# Substitutions in a minibinder against the Burkholderia beta sliding clamp

The starting design is a 67-residue minibinder that lays one strand and two helices against the beta sliding clamp of Burkholderia. Every structure and every effect on binding described here comes from computational prediction, not from experiment.

Target sequence: MLAAHQDIRYYLNGVFIEATPFETRLVATDGHKAGVFRYAVENDVSDGATAEVIIPHDAIDKLKVAKSDLTAVVRLEVDDRQCALCVDAMSARIQFVAVDGRYPDYRRIFPKTMSGVPGQYRADLLMDFAKAAKLLIKKSPAVMPRLTYDGNCARVSFDDYDDFAGVVMGWQIPAASKTRPADTSWI

Starting design: MKRKREKGKRTVTFKTKNGSVTYTYDEDGDEEGIEFNPRELIYPYLLYALSNPKLRKKAEELIKKLT

Modelled complex:
Amino acid sequence: MLAAHQDIRYYLNGVFIEATPFETRLVATDGHKAGVFRYAVENDVSDGATAEVIIPHDAIDKLKVAKSDLTAVVRLEVDDRQCALCVDAMSARIQFVAVDGRYPDYRRIFPKTMSGVPGQYRADLLMDFAKAAKLLIKKSPAVMPRLTYDGNCARVSFDDYDDFAGVVMGWQIPAASKTRPADTSWI
Amino acid sequence: MKRKREKGKRTVTFKTKNGSVTYTYDEDGDEEGIEFNPRELIYPYLLYALSNPKLRKKAEELIKKLT
């Protein structure tokens, strides 16, 4: 469960970067869903090492990305917690202090085996995946999130697009709810 | 990047609209360089921002701008 084991306020304030010499991963969560993006690239990270940085959201806001910049190269320079986002194509350098704290192991929120048991999911969470996917994928219907179910959670993916892995927590109607399931037996 | 690494100072030159910017930095294991595209950074940010009431309008405007 994404939010049940911790107060996650500090990593809700940033995007988590996990980088090895040949791969960068970018992770975010709102406590109800999460996404992991991978990017194959050669990084200036020591062999056998993993660099970890939480980029605060306000640093991302300062970048002021335009549509033409989406495929530019960003270089994140890390010197202890003193960091910079550098984008030559934008003539941009955004300095920031990395968020101080440990990011939880995001791998643990993804179900390892998929039971196929359906569940209830908030439509707004699914819509968020689809809205954001417009940045990744130009072809419909590939923009539509595909769910692979495990009861109270599901993996989220997009057809033909291997570099993104998502997860969404199932919705449980509270026992104290004043509502009832609709009676549609008249069909 | 396929840059030759040596201990000591390094110089990296970026082209800008009005010329070049050159940085000099120490490479002795205290500085790391990590690469990606803005798209790969903006997408996970949007997954968070769209569900945050304080950020949702800004996030939706950003999507419209970028798509």
């Amino acid at each position: 469960m994404l939010a049940a084991h911790q107060d996650i306020r500090y990593y809700l304030n940033g995007v988590f970067i996990e980088a090895t010499p040949f791969e960068t991963r970018l992770v975010a969560t709102d406590g109800h869903k999460a996404g992991v993006f991978r990017y194959a690239v050669e990084n200036d990270v020591s062999d056998g090492a993993t660099a970890e940085v939480i980029i605060p959201h306000d640093a991302i806001d300062k970048l002021k990305v335009a549509k033409s910049d989406l495929t530019a190269v960003v270089r994140l320079e890390v010197d202890d917690r003193q960091c910079a986002l550098c984008v030559d194509a934008m003539s941009a350098r955004i300095q920031f202090v990395a968020v101080d704290g440990r990011y939880p192991d995001y791998r643990r929120i993804f179900p390892k085996t998929m039971s196929g048991v359906p569940g209830q999911y908030r439509a707004d969470l699914l819509m968020d995946f689809a809205k954001a996917a417009k940045l990744l994928i130009k072809k419909s219907p590939a923009v539509m999130p595909r769910l692979t179910y495990d009861g109270n959670c599901a993996r989220v993916s997009f057809d033909d697009y291997d570099d993104f892995a998502g997860v969404v927590m199932g919705w449980q109607i509270p026992a104290a709810s004043k509502t009832r399931p609709a009676d549609t037996s008249w069909i | 990047m396929k840059r030759k690494r040596e201990k000591g100072k390094r110089t990296v030159t970026f082209k800008t609209k009005n010329g070049s910017v050159t940085y000099t930095y120490d490479e002795d294991g205290d500085e790391e360089g990590i690469e990606f595209n803005p798209r790969e950074l903006i997408y996970p940010y949007l997954l968070y921002a769209l569900s945050n009431p304080k950020l949702r309008k800004k996030a939706e405007e950003l999507i419209k701008k970028l798509t």

The binder's third strand pairs with a target strand, with E32, I34 and F36 making backbone hydrogen bonds to target V78, L76 and V74. The first helix sets L41 and P44 against target V15 and L26, and Y43, L46 and L47 against a hydrophobic patch around target F129, A132 and F164. The second helix adds salt bridges to target D61 and K131.

Residues belong to the binder unless marked as the target's. Each trial modifies the baseline, the best design so far, and is judged against it.

## Trial 1: L47K/K58Q

L47K/K58Q is predicted to weaken binding greatly. In the baseline, L47 rests against target F129 and F164, and K58 pairs with target D61. The variant cannot be placed reliably, plausibly because it brings a charge to an aromatic patch while giving up a salt bridge.

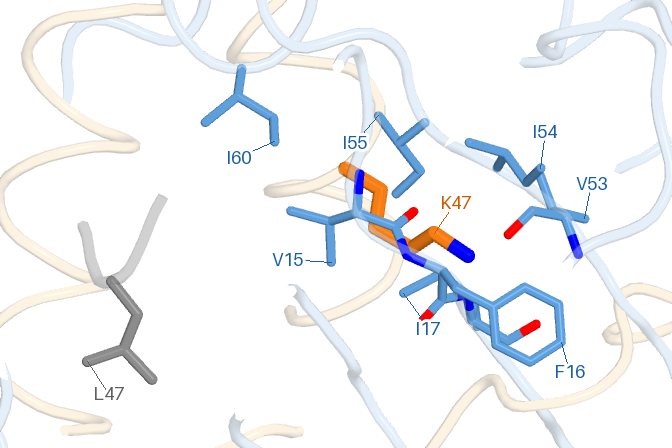
L47K overlaid on the baseline pose, with the old side chain gray, the new one orange, and target residues, including V15, I17 and I55, blue. Dashes in these pictures mark polar contacts in a single prediction; the text follows the consensus of the predictions, so the two can differ.

## Trial 2: R5L/F36Q/L41I

With R5L/F36Q/L41I, predicted affinity decreases sharply. R5 has no lasting contact, but F36 and L41 both lie against target L26 and its hydrophobic neighbors. No dependable pose emerges. Polar glutamine may suit that surface poorly, and the branching of isoleucine may disturb the helix's fit.

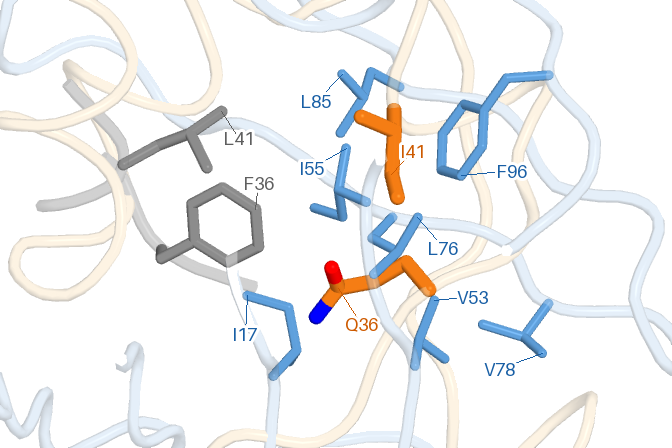
F36Q/L41I overlaid on the baseline pose, with target I17, I55 and L76.

## Trial 3: R5H/R39M/I42Y

R5H/R39M/I42Y is predicted to weaken binding. R39 originally lies along target L70, L135 and L136, while I42 fits between target V65 and L135. Tyrosine may be too large for that space, although the variant's placement is too uncertain to tell.

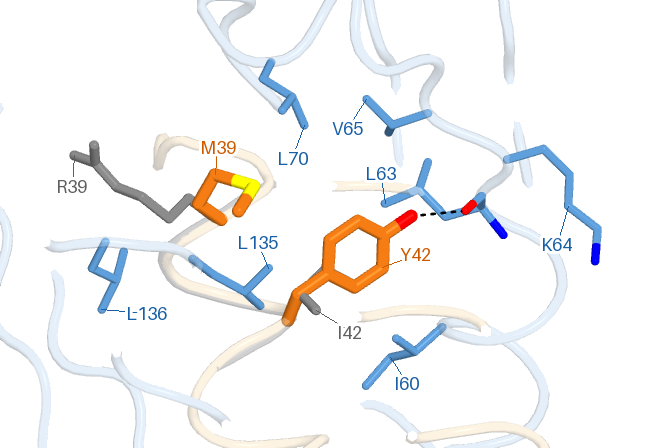
R39M/I42Y with target V65, L70, L135 and L136.

## Trial 4: D30V/F36V/Y43I

D30V/F36V/Y43I leaves predicted affinity essentially unchanged, and is not carried forward. V30 meets target E77, whereas the aspartate only grazed the surface. V36 keeps the backbone bond to target V74 and still touches target L26, but loses target T24, Y39 and L76. I43 gives up a hydrogen bond to the backbone of target F129 while staying against target A132 and L136. Smaller hydrophobic residues seem tolerable at 36 and 43, though gains elsewhere could mask a cost.

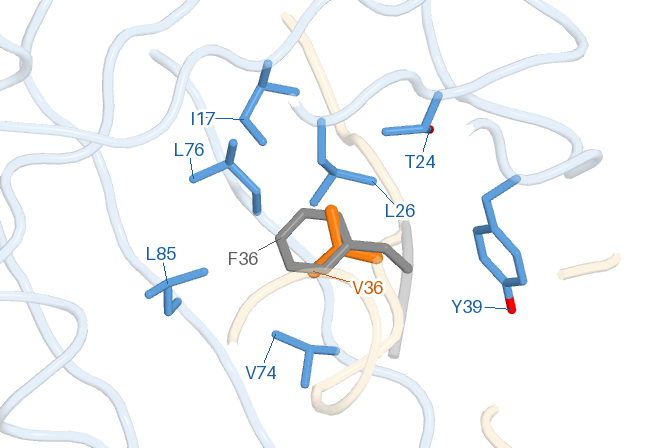
F36V with target T24, L26, Y39, V74 and L76.

## Trial 5: I34A/R39K/Y43P

Predicted affinity decreases steeply with I34A/R39K/Y43P, and no reliable complex is modelled. Alanine probably cannot fill the space I34 occupies among target I17, A19, T24 and L76. Proline at 43 removes an aromatic side chain and may distort the first helix, which also carries the milder R39K.

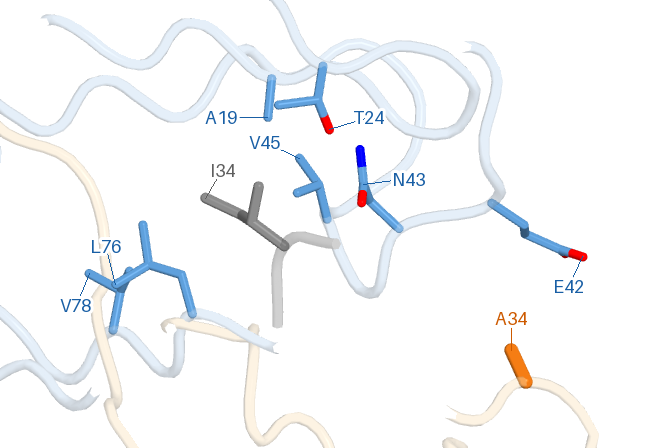
I34A overlaid on the baseline pose, with target A19, T24 and L76.

## Trial 6: L47P/L62Q/I63M

L47P/L62Q/I63M is predicted to weaken binding severely. L62 has no persistent target contact, and I63 touches target K131. With the pose unresolved, one reasonable suspect is proline, which could disrupt the helix where L47 meets target F129 and F164.

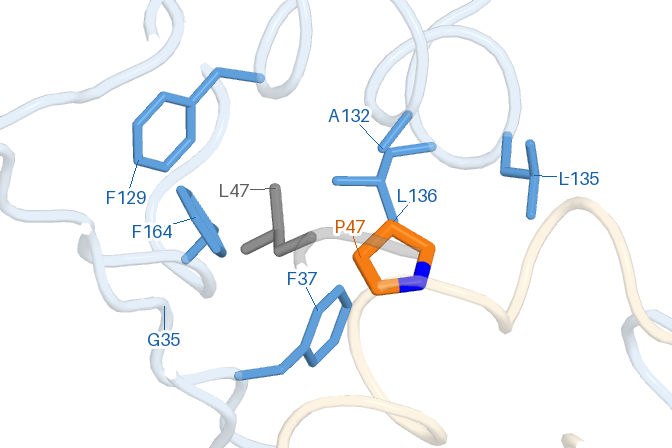
L47P overlaid on the baseline pose, with target F129, A132 and F164.

## Trial 7: E32K/Y45F/K65E

For E32K/Y45F/K65E, predicted affinity decreases and the binder's position becomes uncertain. Phenylalanine lacks the hydroxyl through which Y45 bonds to target D61. The other substitutions reverse charges beside target V78 and V65, so any of the three could contribute.

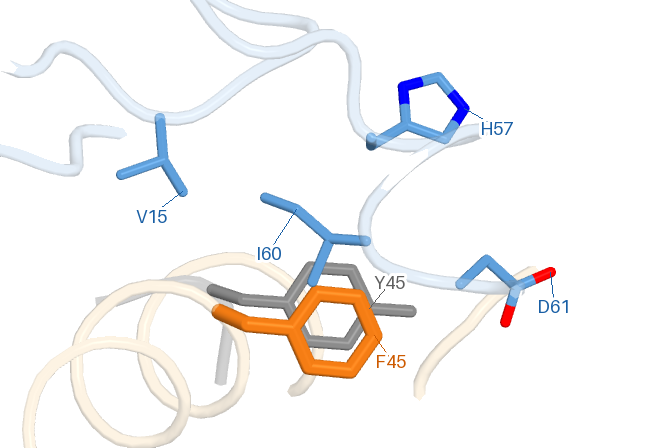
Y45F with target V15, H57, I60 and D61.

## Trial 8: E35S/Y45F/L50Y

E35S/Y45F/L50Y brings a large decrease in predicted affinity. Serine cannot keep the salt bridge from E35 to target R75, the Y45 hydroxyl is again missing, and a bulkier ring replaces L50 beside target D128 and K131. The lost polar links may matter, but there is no trustworthy pose to confirm it.

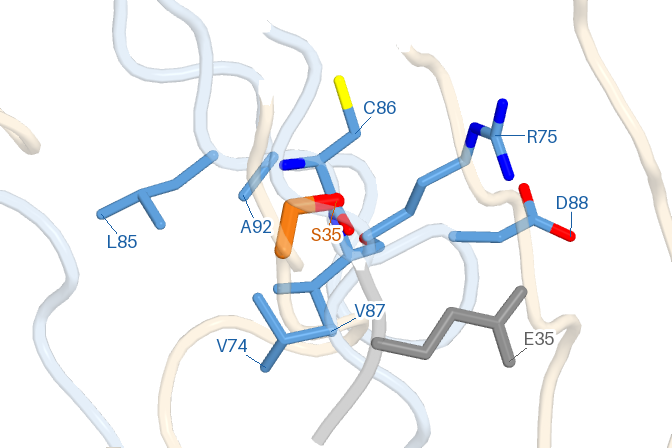
E35S overlaid on the baseline pose, with target V74, R75 and C86.

## Trial 9: R5E/L46W

R5E/L46W is predicted to weaken binding greatly, leaving no well-defined arrangement. L46 sits against target A132 and L135, where tryptophan may crowd the two helices apart. An effect of the charge reversal at 5 cannot be excluded.

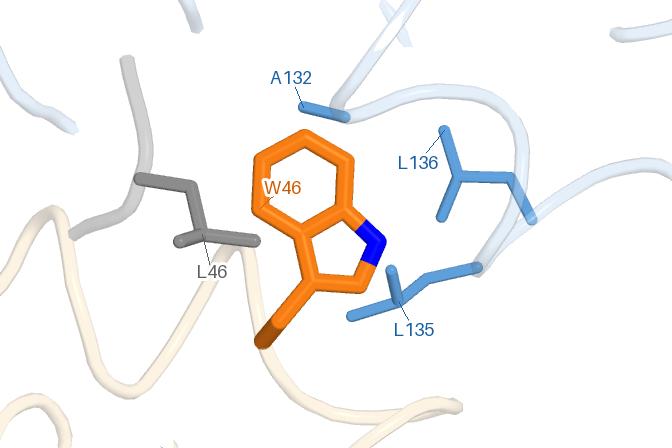
L46W overlaid on the baseline pose, with target A132, L135 and L136.

## Trial 10: E31F/N37L

E31F/N37L is predicted to strengthen binding greatly, and becomes the baseline. E31 held a negative charge close to target E77, whereas F31 lies against target E77 and D79 without that repulsion. L37 gives up the hydrogen bonds from asparagine to target Y39, T71 and A72, but still touches the first two and reaches target V73. Charge relief and added nonpolar contact are both plausible causes, and this trial does not separate them.

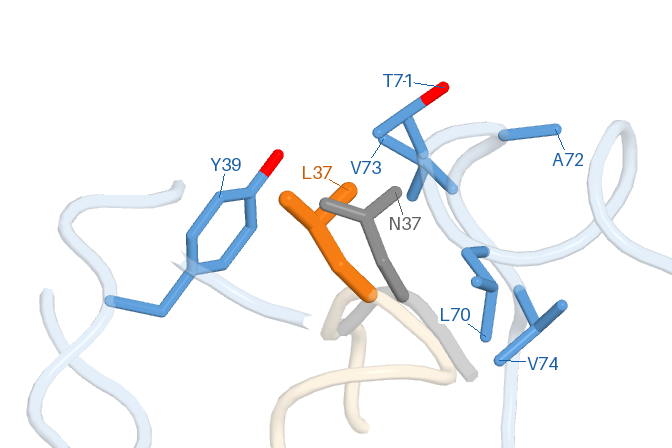
N37L with target Y39, T71, A72 and V73.

## Trial 11: E32K/L46R/Y48M

With E32K/L46R/Y48M, predicted affinity decreases sharply and no pose is convincing. Besides reversing a charge on the pairing strand, the variant puts arginine where L46 meets target A132 and removes the ring that rests on target L12, D30 and H57. Either helix substitution could spoil the fit.

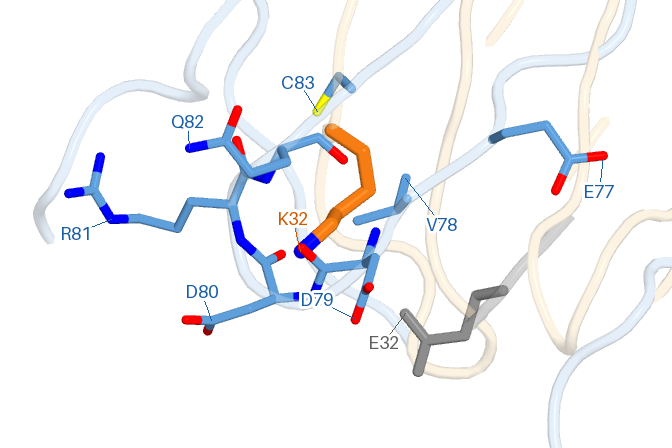
E32K overlaid on the baseline pose, with target E77, V78 and D79.

## Trial 12: E35R/P38W/Y45D

E35R/P38W/Y45D is predicted to weaken binding severely. The variant has no credible placement, but the old contacts suggest why. Arginine at 35 would face target R75 and aspartate at 45 would face target D61, both like-charge pairs. Tryptophan would need room where compact P38 meets target L70 and V74.

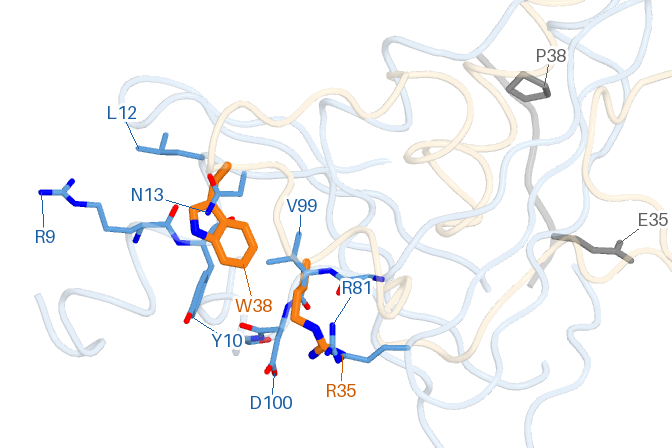
E35R/P38W overlaid on the baseline pose, with target R9, Y10, L12 and N13.

## Trial 13: F31Y/L66A

F31Y/L66A produces a large decrease in predicted affinity, with the pose left undetermined. Alanine probably loses much of the contact L66 makes with target A66, L70 and L135. The added hydroxyl at 31, beside target E77 and D79, may also contribute.

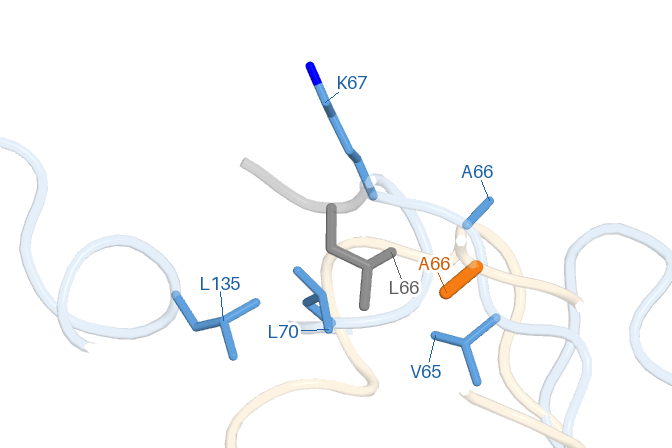
L66A overlaid on the baseline pose, with target A66, L70 and L135.

## Trial 14: E35F/R39K

Predicted affinity decreases with E35F/R39K. F35 retains the backbone's hydrogen bonds to target T24 and N43, but offers target R75 no opposite charge. K39 keeps contact with target L136 while losing target T71 and L70, including the backbone bond to the latter. A new salt bridge from R10 to target D44 apparently does not compensate.

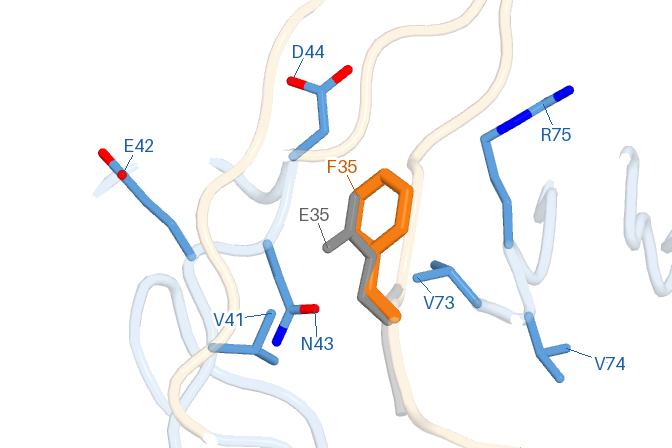
E35F with target V41, N43, V73 and R75.

## Trial 15: D30S/I63M

D30S/I63M is predicted to weaken binding greatly. Residue 30 only brushes the target before and after, and M63 touches target K131 and A132 just as isoleucine did. Shifts elsewhere are small, so the contacts do not explain the result.

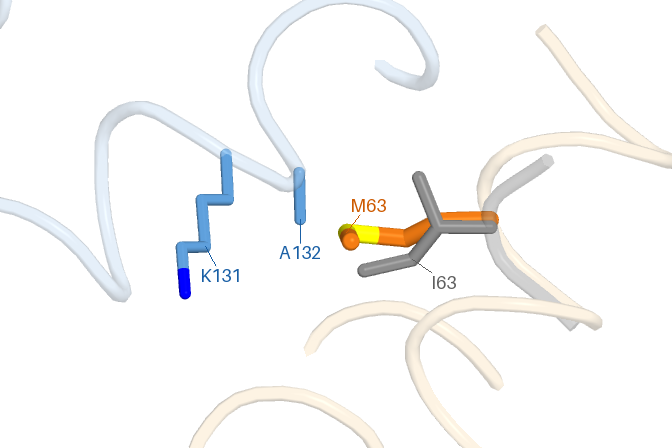
I63M with target K131 and A132.

## Trial 16: L37S/E40Q/P44T

With L37S/E40Q/P44T, predicted affinity increases, and all three substitutions join the baseline. S37 keeps only the contact with target Y39. Q40 stays against target F37 and Y39, reaches target L26 and hydrogen-bonds to the backbone of target R38. Where P44 touched target A28 and F37, T44 also covers target V15, L26 and V27. A neutral amide probably suits this largely nonpolar sheet better than a carboxylate, and removing a mid-helix proline may help, but no substitution is tested alone.

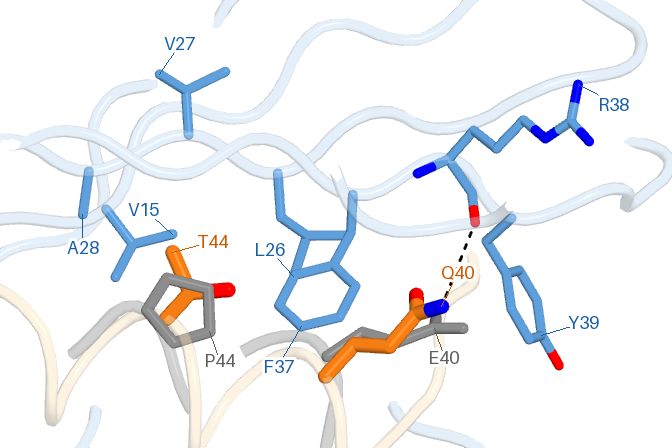
E40Q/P44T with target V15, L26, A28, F37, R38 and Y39.

## Trial 17: S37W/Y48T

S37W/Y48T is predicted to weaken binding sharply. W37 adds a hydrogen bond to target Y39, but T48 loses the tyrosine's contacts with target L12, N13, G14 and H57, including its bond to the glycine backbone, and settles against target A28, T29 and D30. The binder shifts, and R39 loses its hydrogen bonds to target L70 and L135. The missing ring at 48 or the added bulk at 37 could drive this movement.

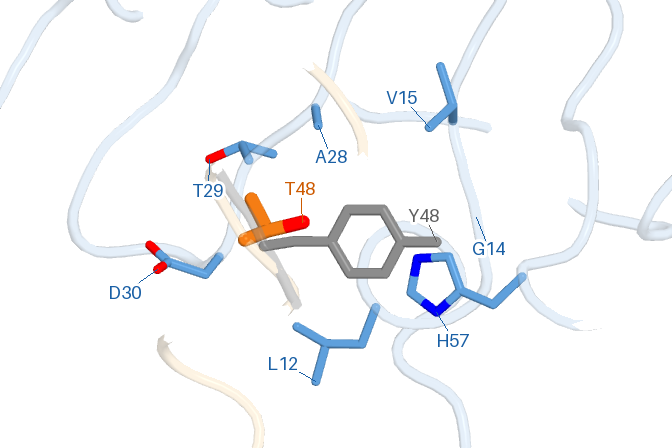
Y48T with target L12, G14, A28, D30 and H57.

## The design carrying E31F/N37S/E40Q/P44T

The best design comes from trial 16 and retains F31 from trial 10. Its modelled interface is confident, and it is predicted to bind far more strongly than the starting design.

Final design: MKRKREKGKRTVTFKTKNGSVTYTYDEDGDFEGIEFSPRQLIYTYLLYALSNPKLRKKAEELIKKLT

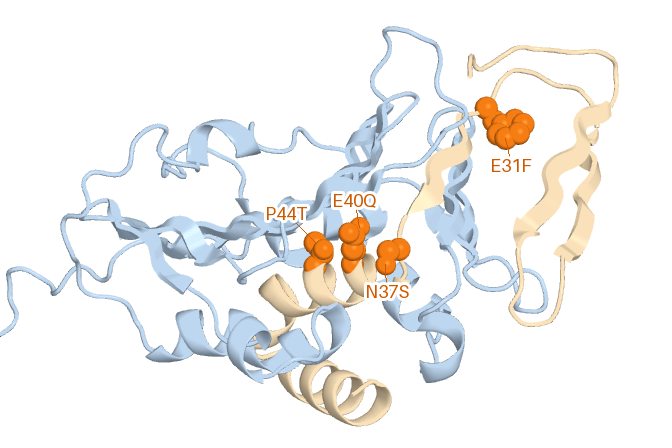
The whole final complex, with the target pale blue, the binder pale orange and the side chains of E31F/N37S/E40Q/P44T as orange spheres.

## What this target wants from a binder

The predictions favor a strand paired with target V74 through V78, carrying hydrophobic side chains at 34 and 36 and glutamate at 35 opposite target R75. Beside target E77 and D79, they favor phenylalanine over an acid at 31. Position 37 appears in improved designs as both leucine and serine, so the hydrogen bonds of the original asparagine seem dispensable.

Along the first helix, the favored design has compact proline at 38, arginine at 39, neutral Q40 and T44 against the target's sheet, aliphatic residues at 41, 42, 46 and 47, and a largely hydrophobic side chain at 43. Tyrosines at 45 and 48 combine packing with hydrogen bonds. The second helix contributes L66 and a salt bridge from E60 to target K131.

The predictions disfavor variants that put charged or polar residues at 36, 46 or 47, proline at 43 or 47, large rings at 38, 42 or 46, short side chains at 34, 48 or 66, or like charges opposite target R75 and D61. Because every trial combines substitutions, each preference at a single position remains an inference.